How can a helical binder grip a surface that mixes charged side chains with loops rich in glycine and proline? Such loops offer little but backbone and small nonpolar patches, so hydrogen bonding and close packing must be satisfied together. Our target is a fungal RlpA-like double-psi beta-barrel domain-containing protein from Agaricomycetes incertae sedis.

Target sequence: MQFSMIAKFALLSLAASFAHGTPLASGEGQLERRQSYSNARMTWYNADGTGSCGNTVTNSEYIVALDSALYDSGAHCGKSITIEYDGKTAQATIADECPGCPSGGLDLTESLFEHFASLDVGVIYGDWYYN

Starting minibinder, 86 residues: DDDDERIKYLLRRLYEAVPEDMRRYVQRQRHPVDHYLKLYDRRIKKEFFRDIIKVLEFILAGEPDNPEVRRIAEELIEILRRAIAQ

Structure prediction before any mutation:
């Protein structure tokens, strides 16, 4: 009752703090600076050929395809990322576009996926961030 | 099953029908298709089907000149949506 009104005020205060250039607005820029993704879906594909970024890629290279929104017409082509899954890490290069991927999802070369798990697993959920 | 074979057949036909610069997106779905069709976990199989639908919609948004592309993509979407609903 009274606490319900206090909770509503607390929520409004948090929202107002966020709207007035608070640490969360700075945290919004901080999130962009970090550009990290947690529990992201990761699949594999055969990358041999010319990728969307225009370079020839091979399936033995550590490259990823970004979902179309993150791909953003190649804005991140050539950038390095770090992927973490199951206590393992790897660095990879953005070189392709994955129109089938969910937001924040990655399609990994077969060799890169195999670093983390058997291809038979099919799908893993890990973290990644821009380096 | 019959739907699985139809999906593989239509993906092959789509690969042949799309412009060269779109072929990699279709092949990306064709290459792992046998693996995902064999999975016991239907949730992962359905996720793969949703991925294919997104690729098909991406191709259709490009307004392909070849009417065969639209015909194949629309049949695929119908089959895949039915399979997801089960």
């Amino acid at each position: 009752m009274q606490f319900s009104m206090i909770a509503k005020f607390a929520l409004l205060s948090l929202a107002a703090s966020f709207a007035h250039g608070t640490p969360l607005a700075s945290g919004e820029g901080q999130l962009e600076r970090r550009q990290s993704y947690s529990n992201a879906r990761m699949t594999w594909y055969n990358a041999d050929g010319t990728g969307s970024c225009g370079n020839t890629v091979t399936n033995s290279e550590y490259i990823v395809a970004l979902d179309s929104a993150l791909y953003d017409s190649g804005a991140h082509c050539g950038k390095s990322i770090t992927i973490e899954y199951d206590g393992k890490t790897a660095q990879a290069t953005i070189a392709d576009e994955c129109p089938g991927c969910p937001s924040g999802g990655l399609d990994l070369t077969e060799s890169l996926f195999e670093h983390f798990a058997s291809l038979d697993v099919g799908v893993i959920y890990g973290d990644w961030y821009y380096n | 099953d019959d739907d699985d074979e139809r999906i593989k057949y239509l993906l092959r036909r789509l690969y042949e029908a799309v412009p060269e610069d779109m072929r990699r997106y279709v092949q990306r779905q064709r290459h792992p298709v046998d693996h995902y069709l064999k999975l016991y976990d239907r949730r992962i199989k359905k996720e793969f089907f949703r991925d294919i639908i997104k690729v098909l919609e991406f191709i259709l948004a490009g307004e392909p000149d070849n009417p065969e592309v639209r015909r194949i993509a629309e049949e695929l979407i119908e089959i895949l949506r039915r399979a997801i609903a089960q």

All structures and binding changes here are computed, and none is an experimental observation. The binder meets the target through its second helix (including positions 24 to 36) and its third (including 44 to 62). Each mutant is built on, and compared with, the working design, meaning the best so far.

## Mutant 1: H35L

Binder H35 lies against target W44 and D120 and hydrogen-bonds to the L119 backbone. The predicted effect of H35L on binding is strongly detrimental. No reliable pose emerges; leucine may be a poor substitute for a flat ring here.

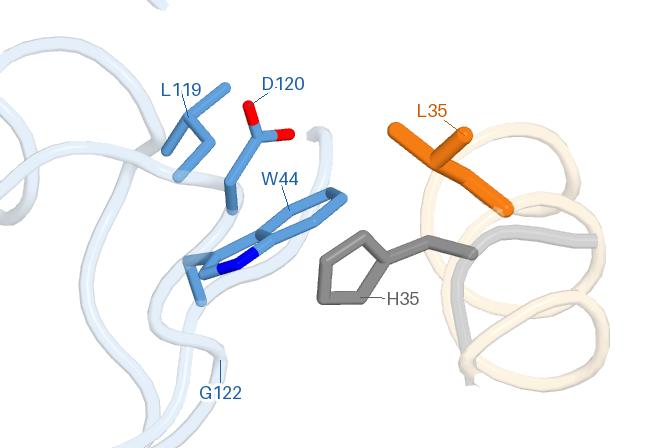
H35L overlaid on the earlier pose near W44, L119, D120 and G122, with the old side chain gray, the new orange and target residues blue. Dashes in these pictures mark polar contacts in a single prediction; only those that persist from model to model count as bonds in the text.

## Mutant 2: Y36H+K54V+F58I

Binder Y36 hydrogen-bonds to the target's G122 backbone, K54 contacts target G100 and C101, and F58 rests on target P99. For this mutant, predicted binding is much lower. Its placement is uncertain, and blame cannot be divided among the three shortened side chains.

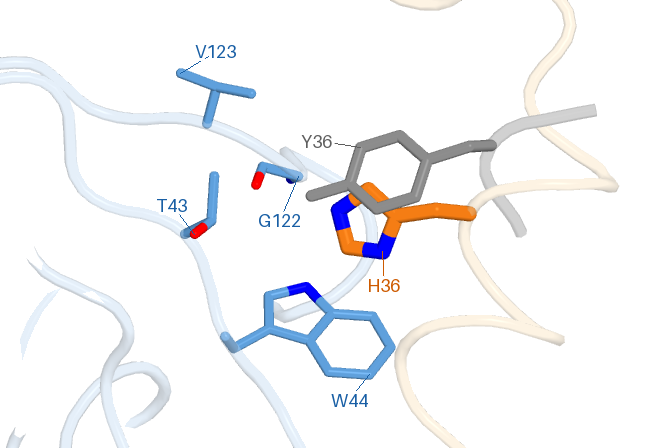
Y36H overlaid on the earlier pose near target T43, W44, G122 and V123.

## Mutant 3: Y25D

Binder Y25 hydrogen-bonds to target S52 and E97 and packs against E97 and P99. With Y25D, the modelled association deteriorates sharply, leaving no dependable pose. Aspartate probably suffers by removing the ring and bringing negative charge toward E97.

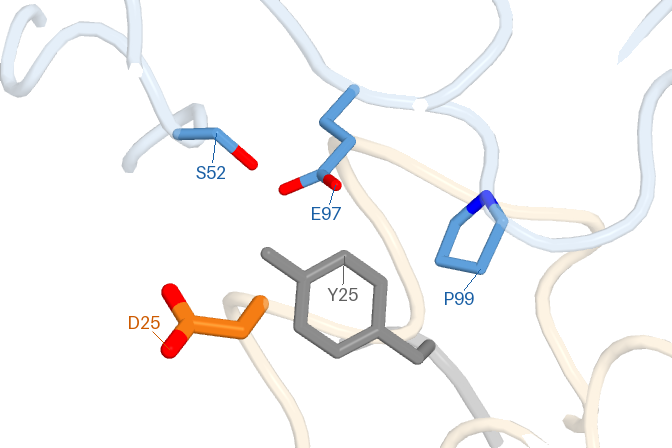
Y25D overlaid on the earlier pose near target S52, E97 and P99.

## Mutant 4: I44V

Binder I44 leans on target V123. With I44V in place, predicted engagement is far worse than for the working design. No trustworthy pose results, and one small contact hardly explains so large a penalty.

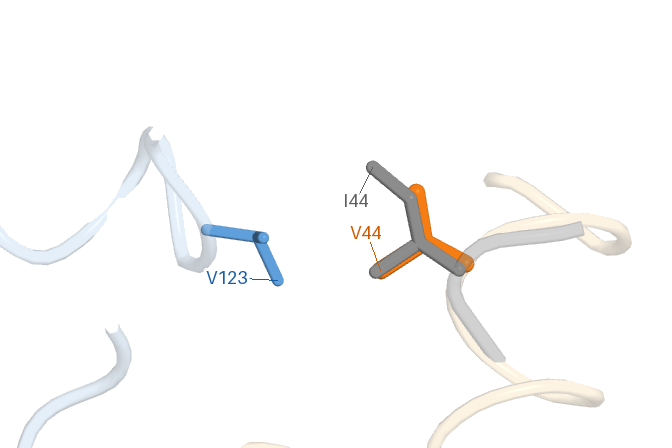
I44V overlaid on the earlier pose near target V123.

## Mutant 5: K54R

Binder K54 packs against target G100 and hydrogen-bonds to the C101 backbone. In a word, the prediction for K54R is better, and by a wide margin. Arginine bonds to the G100 backbone and lies along G100, C101 and P102. This broader coverage apparently outweighs the nearby positive charge of target R41 and a lost bond from binder H31 to target N46. K54R enters the working design.

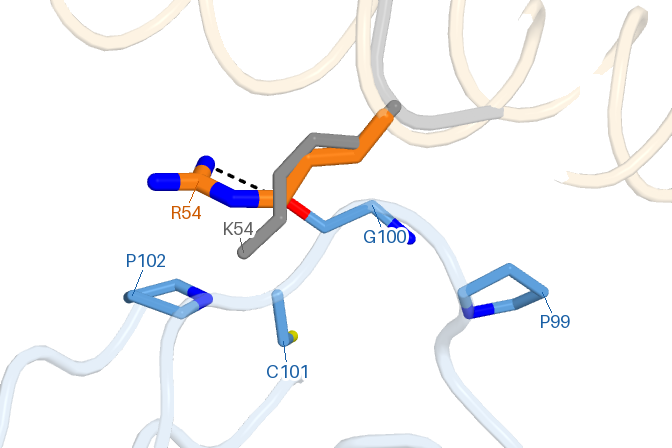
K54R beside target P99, G100, C101 and P102.

## Mutant 6: F58M

Binder F58 covers target P99. The computed effect of F58M on binding is severely detrimental. Methionine still touches P99, but the binder shifts, suggesting that an aromatic face seats the proline better than a flexible chain does.

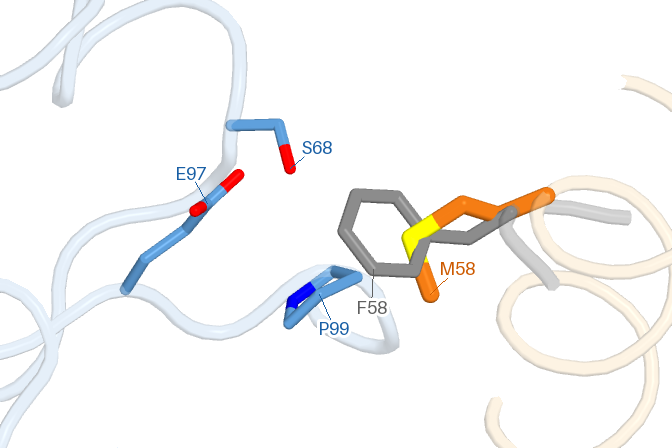
F58M beside target S68, E97 and P99.

## Mutant 7: Y25H+H35N+R54Y

Binder Y25 contacts target S52 and P99, H35 contacts target W44 and D120, and R54 follows the target's G100 loop. For this combination, expected binding is far lower. Without a credible pose or separate tests, no single cause stands out.

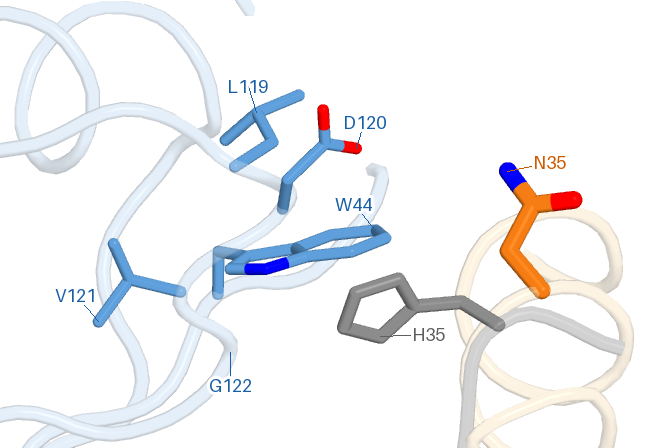
H35N overlaid on the earlier pose near target W44 and L119 through G122.

## Mutant 8: Y36V

Binder Y36 touches target G122 and hydrogen-bonds to its backbone. With Y36V, the predicted association weakens. Valine makes no lasting contact, presumably because it lacks both the reach and the hydroxyl.

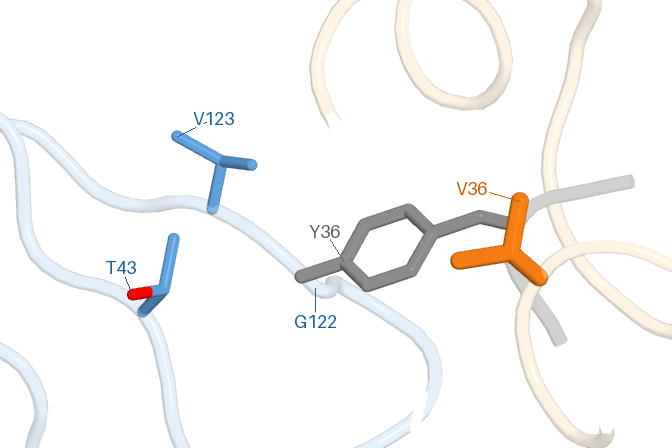
Y36V beside target T43, G122 and V123.

## Mutant 9: E47D+D51T+F58W

Binder E47 and D51 both form salt bridges with target R41, while F58 sits on target P99. With all three substitutions in place, modelled engagement is about unchanged. D47 keeps its bridge, T51 hydrogen-bonds to R41 and retains packing on target G100, and W58 covers P99. Each roughly preserves its role, but the set is not adopted.

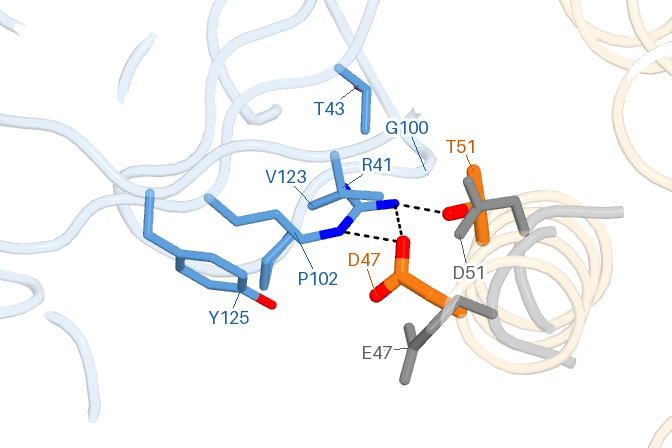
D51T and E47D near target R41, T43, G100, P102, V123 and Y125.

## Mutant 10: D51E

Binder D51 pairs with target R41 and fits against G100. The verdict on D51E is a prediction of much worse binding, with no convincing pose. Since the charge is unchanged, the extra methylene probably spoils the fit.

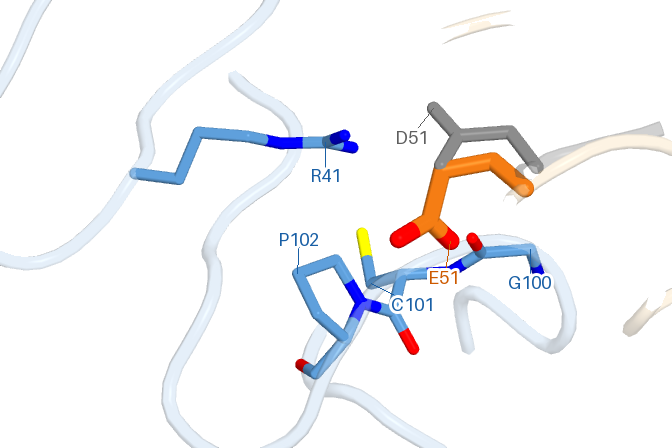
D51E overlaid on the earlier pose near target R41 and G100 through P102.

## Mutant 11: D51N

Here the same binder aspartate, between target R41 and G100, becomes an amide. The predicted effect of D51N on binding is heavily detrimental. Asparagine hydrogen-bonds to R41 but loses the salt bridge and the G100 packing. Neutral threonine was tolerated in mutant 9, alongside other changes, so fit may matter as well as charge.

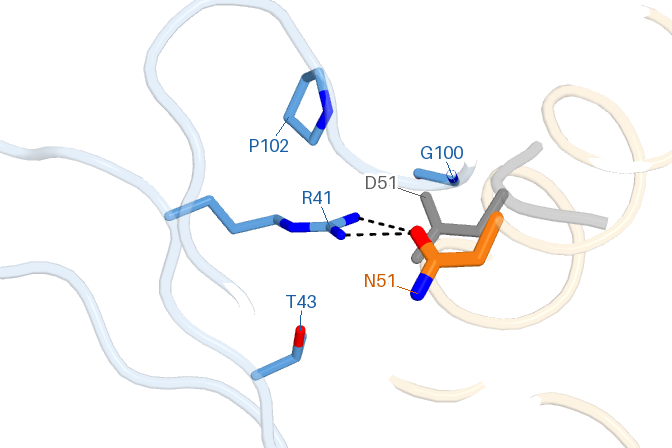
D51N beside target R41, T43, G100 and P102.

## Mutant 12: P32K

Binder P32 rests against target W44. For P32K, computed binding is higher. Lysine keeps that contact and adds a hydrogen bond to the W44 backbone, which proline cannot donate. Binder Y36 also gains packing on W44, and H35 bonds to the target's L119 backbone. These additions plausibly explain the gain, and P32K is carried forward.

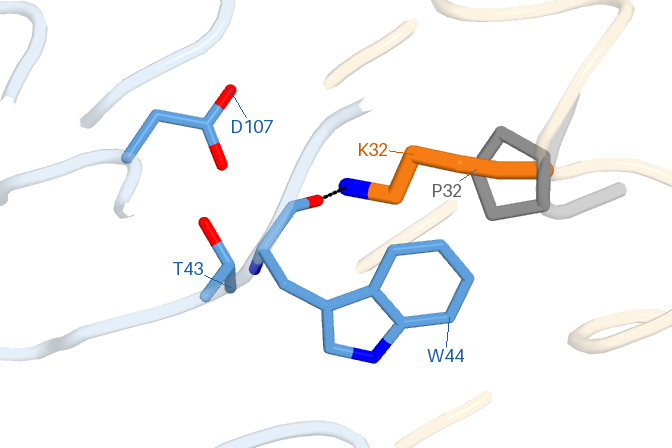
P32K beside target T43, W44 and D107.

## Mutant 13: Y25A+Y36L+E47L

Binder Y25 bonds to target S52 and E97, Y36 contacts target W44 and G122, and E47 pairs with target R41. With this trio, the modelled association deteriorates greatly. The binder shifts, A25 and L36 hold no stable contacts, and L47 merely packs against R41 and V123. The combined loss of polar anchors is a likely cause.

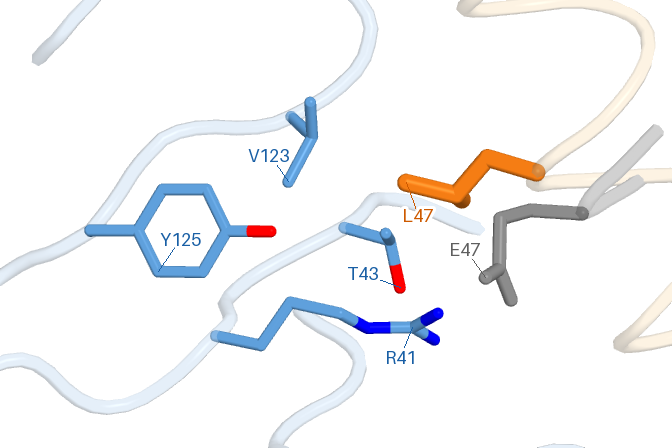
E47L beside target R41, T43, V123 and Y125.

## Mutant 14: E47R

Binder E47 forms a salt bridge with target R41. With E47R in place, the target is predicted to be engaged less well. Arginine only grazes target R41, V123 and Y125, probably because attraction has become repulsion.

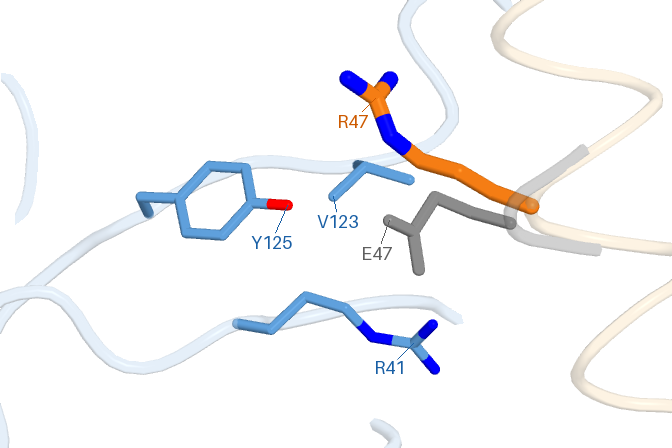
E47R beside target R41, V123 and Y125.

## Mutant 15: Y25H

Binder Y25 bonds to target S52 and E97 and touches P99. In a word, the forecast for Y25H is neutral. Histidine loses the hydrogen bonds but packs against E97 and P99, while binder R24 gains a salt bridge to target D96, perhaps compensating. The working design keeps tyrosine.

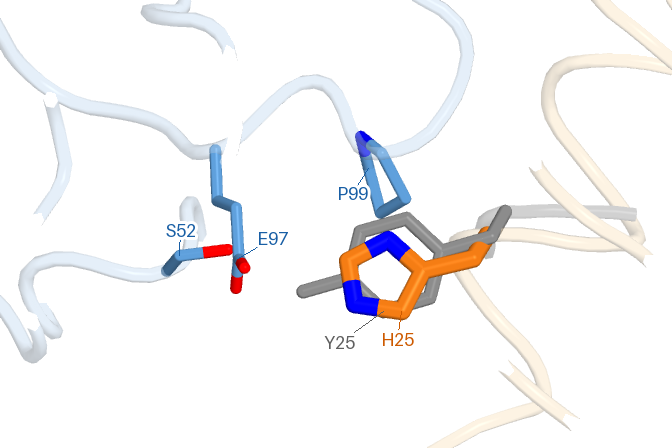
Y25H beside target S52, E97 and P99.

## Mutant 16: E47D

We return to binder E47 and its partner, target R41. The computed effect of E47D on binding is neutral. The salt bridge survives, suggesting that charge matters more than length here. Glutamate stays.

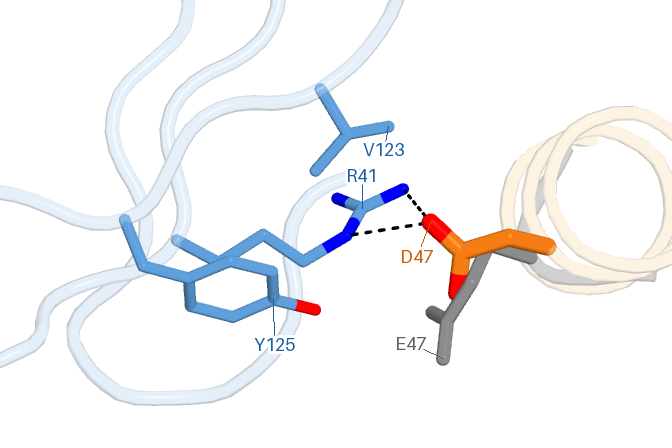
E47D beside target R41, V123 and Y125.

## Mutant 17: H35F+F58Y+G62R

Binder H35 contacts target W44, L119 and D120, F58 lies on target E97 and P99, and G62 has no regular partner. For this mutant, predicted binding is higher. F35 packs against W44, L119, D120 and G122, Y58 adds a hydrogen bond to E97, and R62 remains unengaged. The aromatic changes offer plausible reasons, though neither is tested alone. All three are kept.

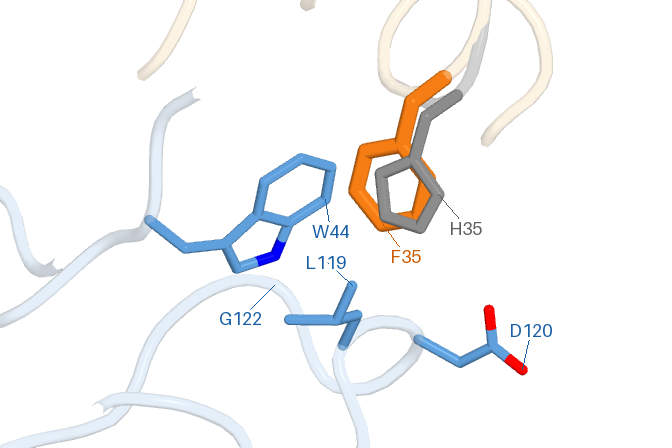
H35F beside target W44, L119, D120 and G122.

## Mutant 18: R24K+Y25F+I44L

Binder R24 bonds to target S52, Y25 bonds to S52 and E97, and I44 now only brushes target V121 and V123. With these substitutions, the modelled association holds about steady. F25 packs against E97 and P99, and L44 against V123. K24 adds bonds to the target's T50 backbone and D96, possibly offsetting the lost hydroxyl. None is retained.

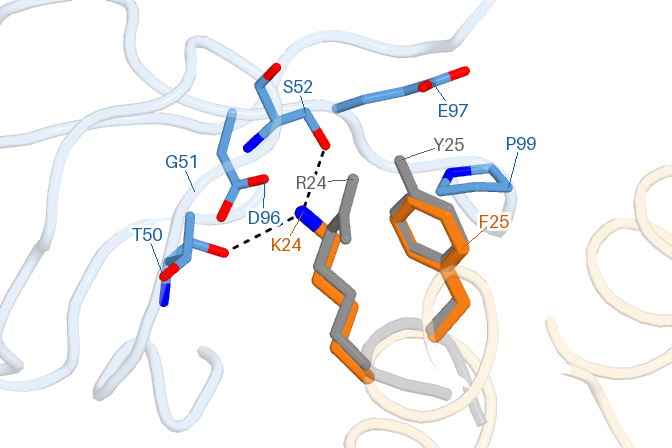
Y25F and R24K near target T50, G51, S52, D96, E97 and P99.

## What this target asks of a binder

The best design carries P32K+H35F+K54R+F58Y+G62R. It is predicted to bind far better than the start, with a confidently modelled interface.

Final sequence: DDDDERIKYLLRRLYEAVPEDMRRYVQRQRHKVDFYLKLYDRRIKKEFFRDIIRVLEYILAREPDNPEVRRIAEELIEILRRAIAQ

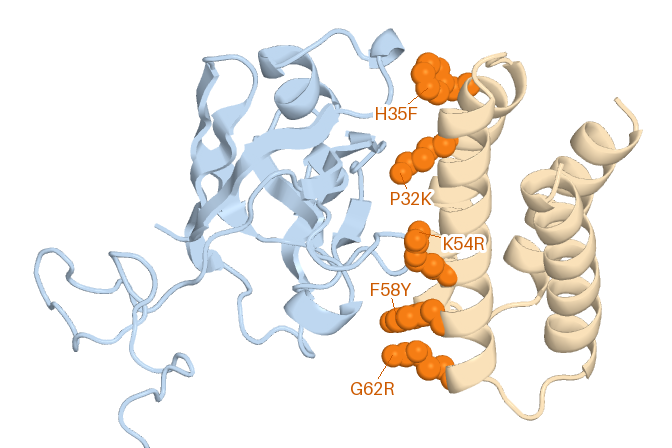
The final complex, with target pale blue, binder pale orange and changed side chains as orange spheres.

On the second helix, the predictions favor a ring at binder position 25 against target P99, phenylalanine at 35 against target W44, and tyrosine at 36 to reach the target's G122 backbone. Lysine suits position 32, bonding to the W44 backbone and, in the final model, pairing with target D107. Binder R28, never varied, bridges to target D96.

On the third helix, they favor acids facing target R41: either length at 47, but aspartate at 51. Arginine at 54 covers the target's G100 loop, and an aromatic at 58 covers P99, with tyrosine also bonding to E97.

They argue against aspartate at 25, leucine at 35, valine at 36 or 44, arginine at 47, glutamate or asparagine at 51, and methionine at 58. Even substitutions that look conservative can carry a large predicted cost on this surface.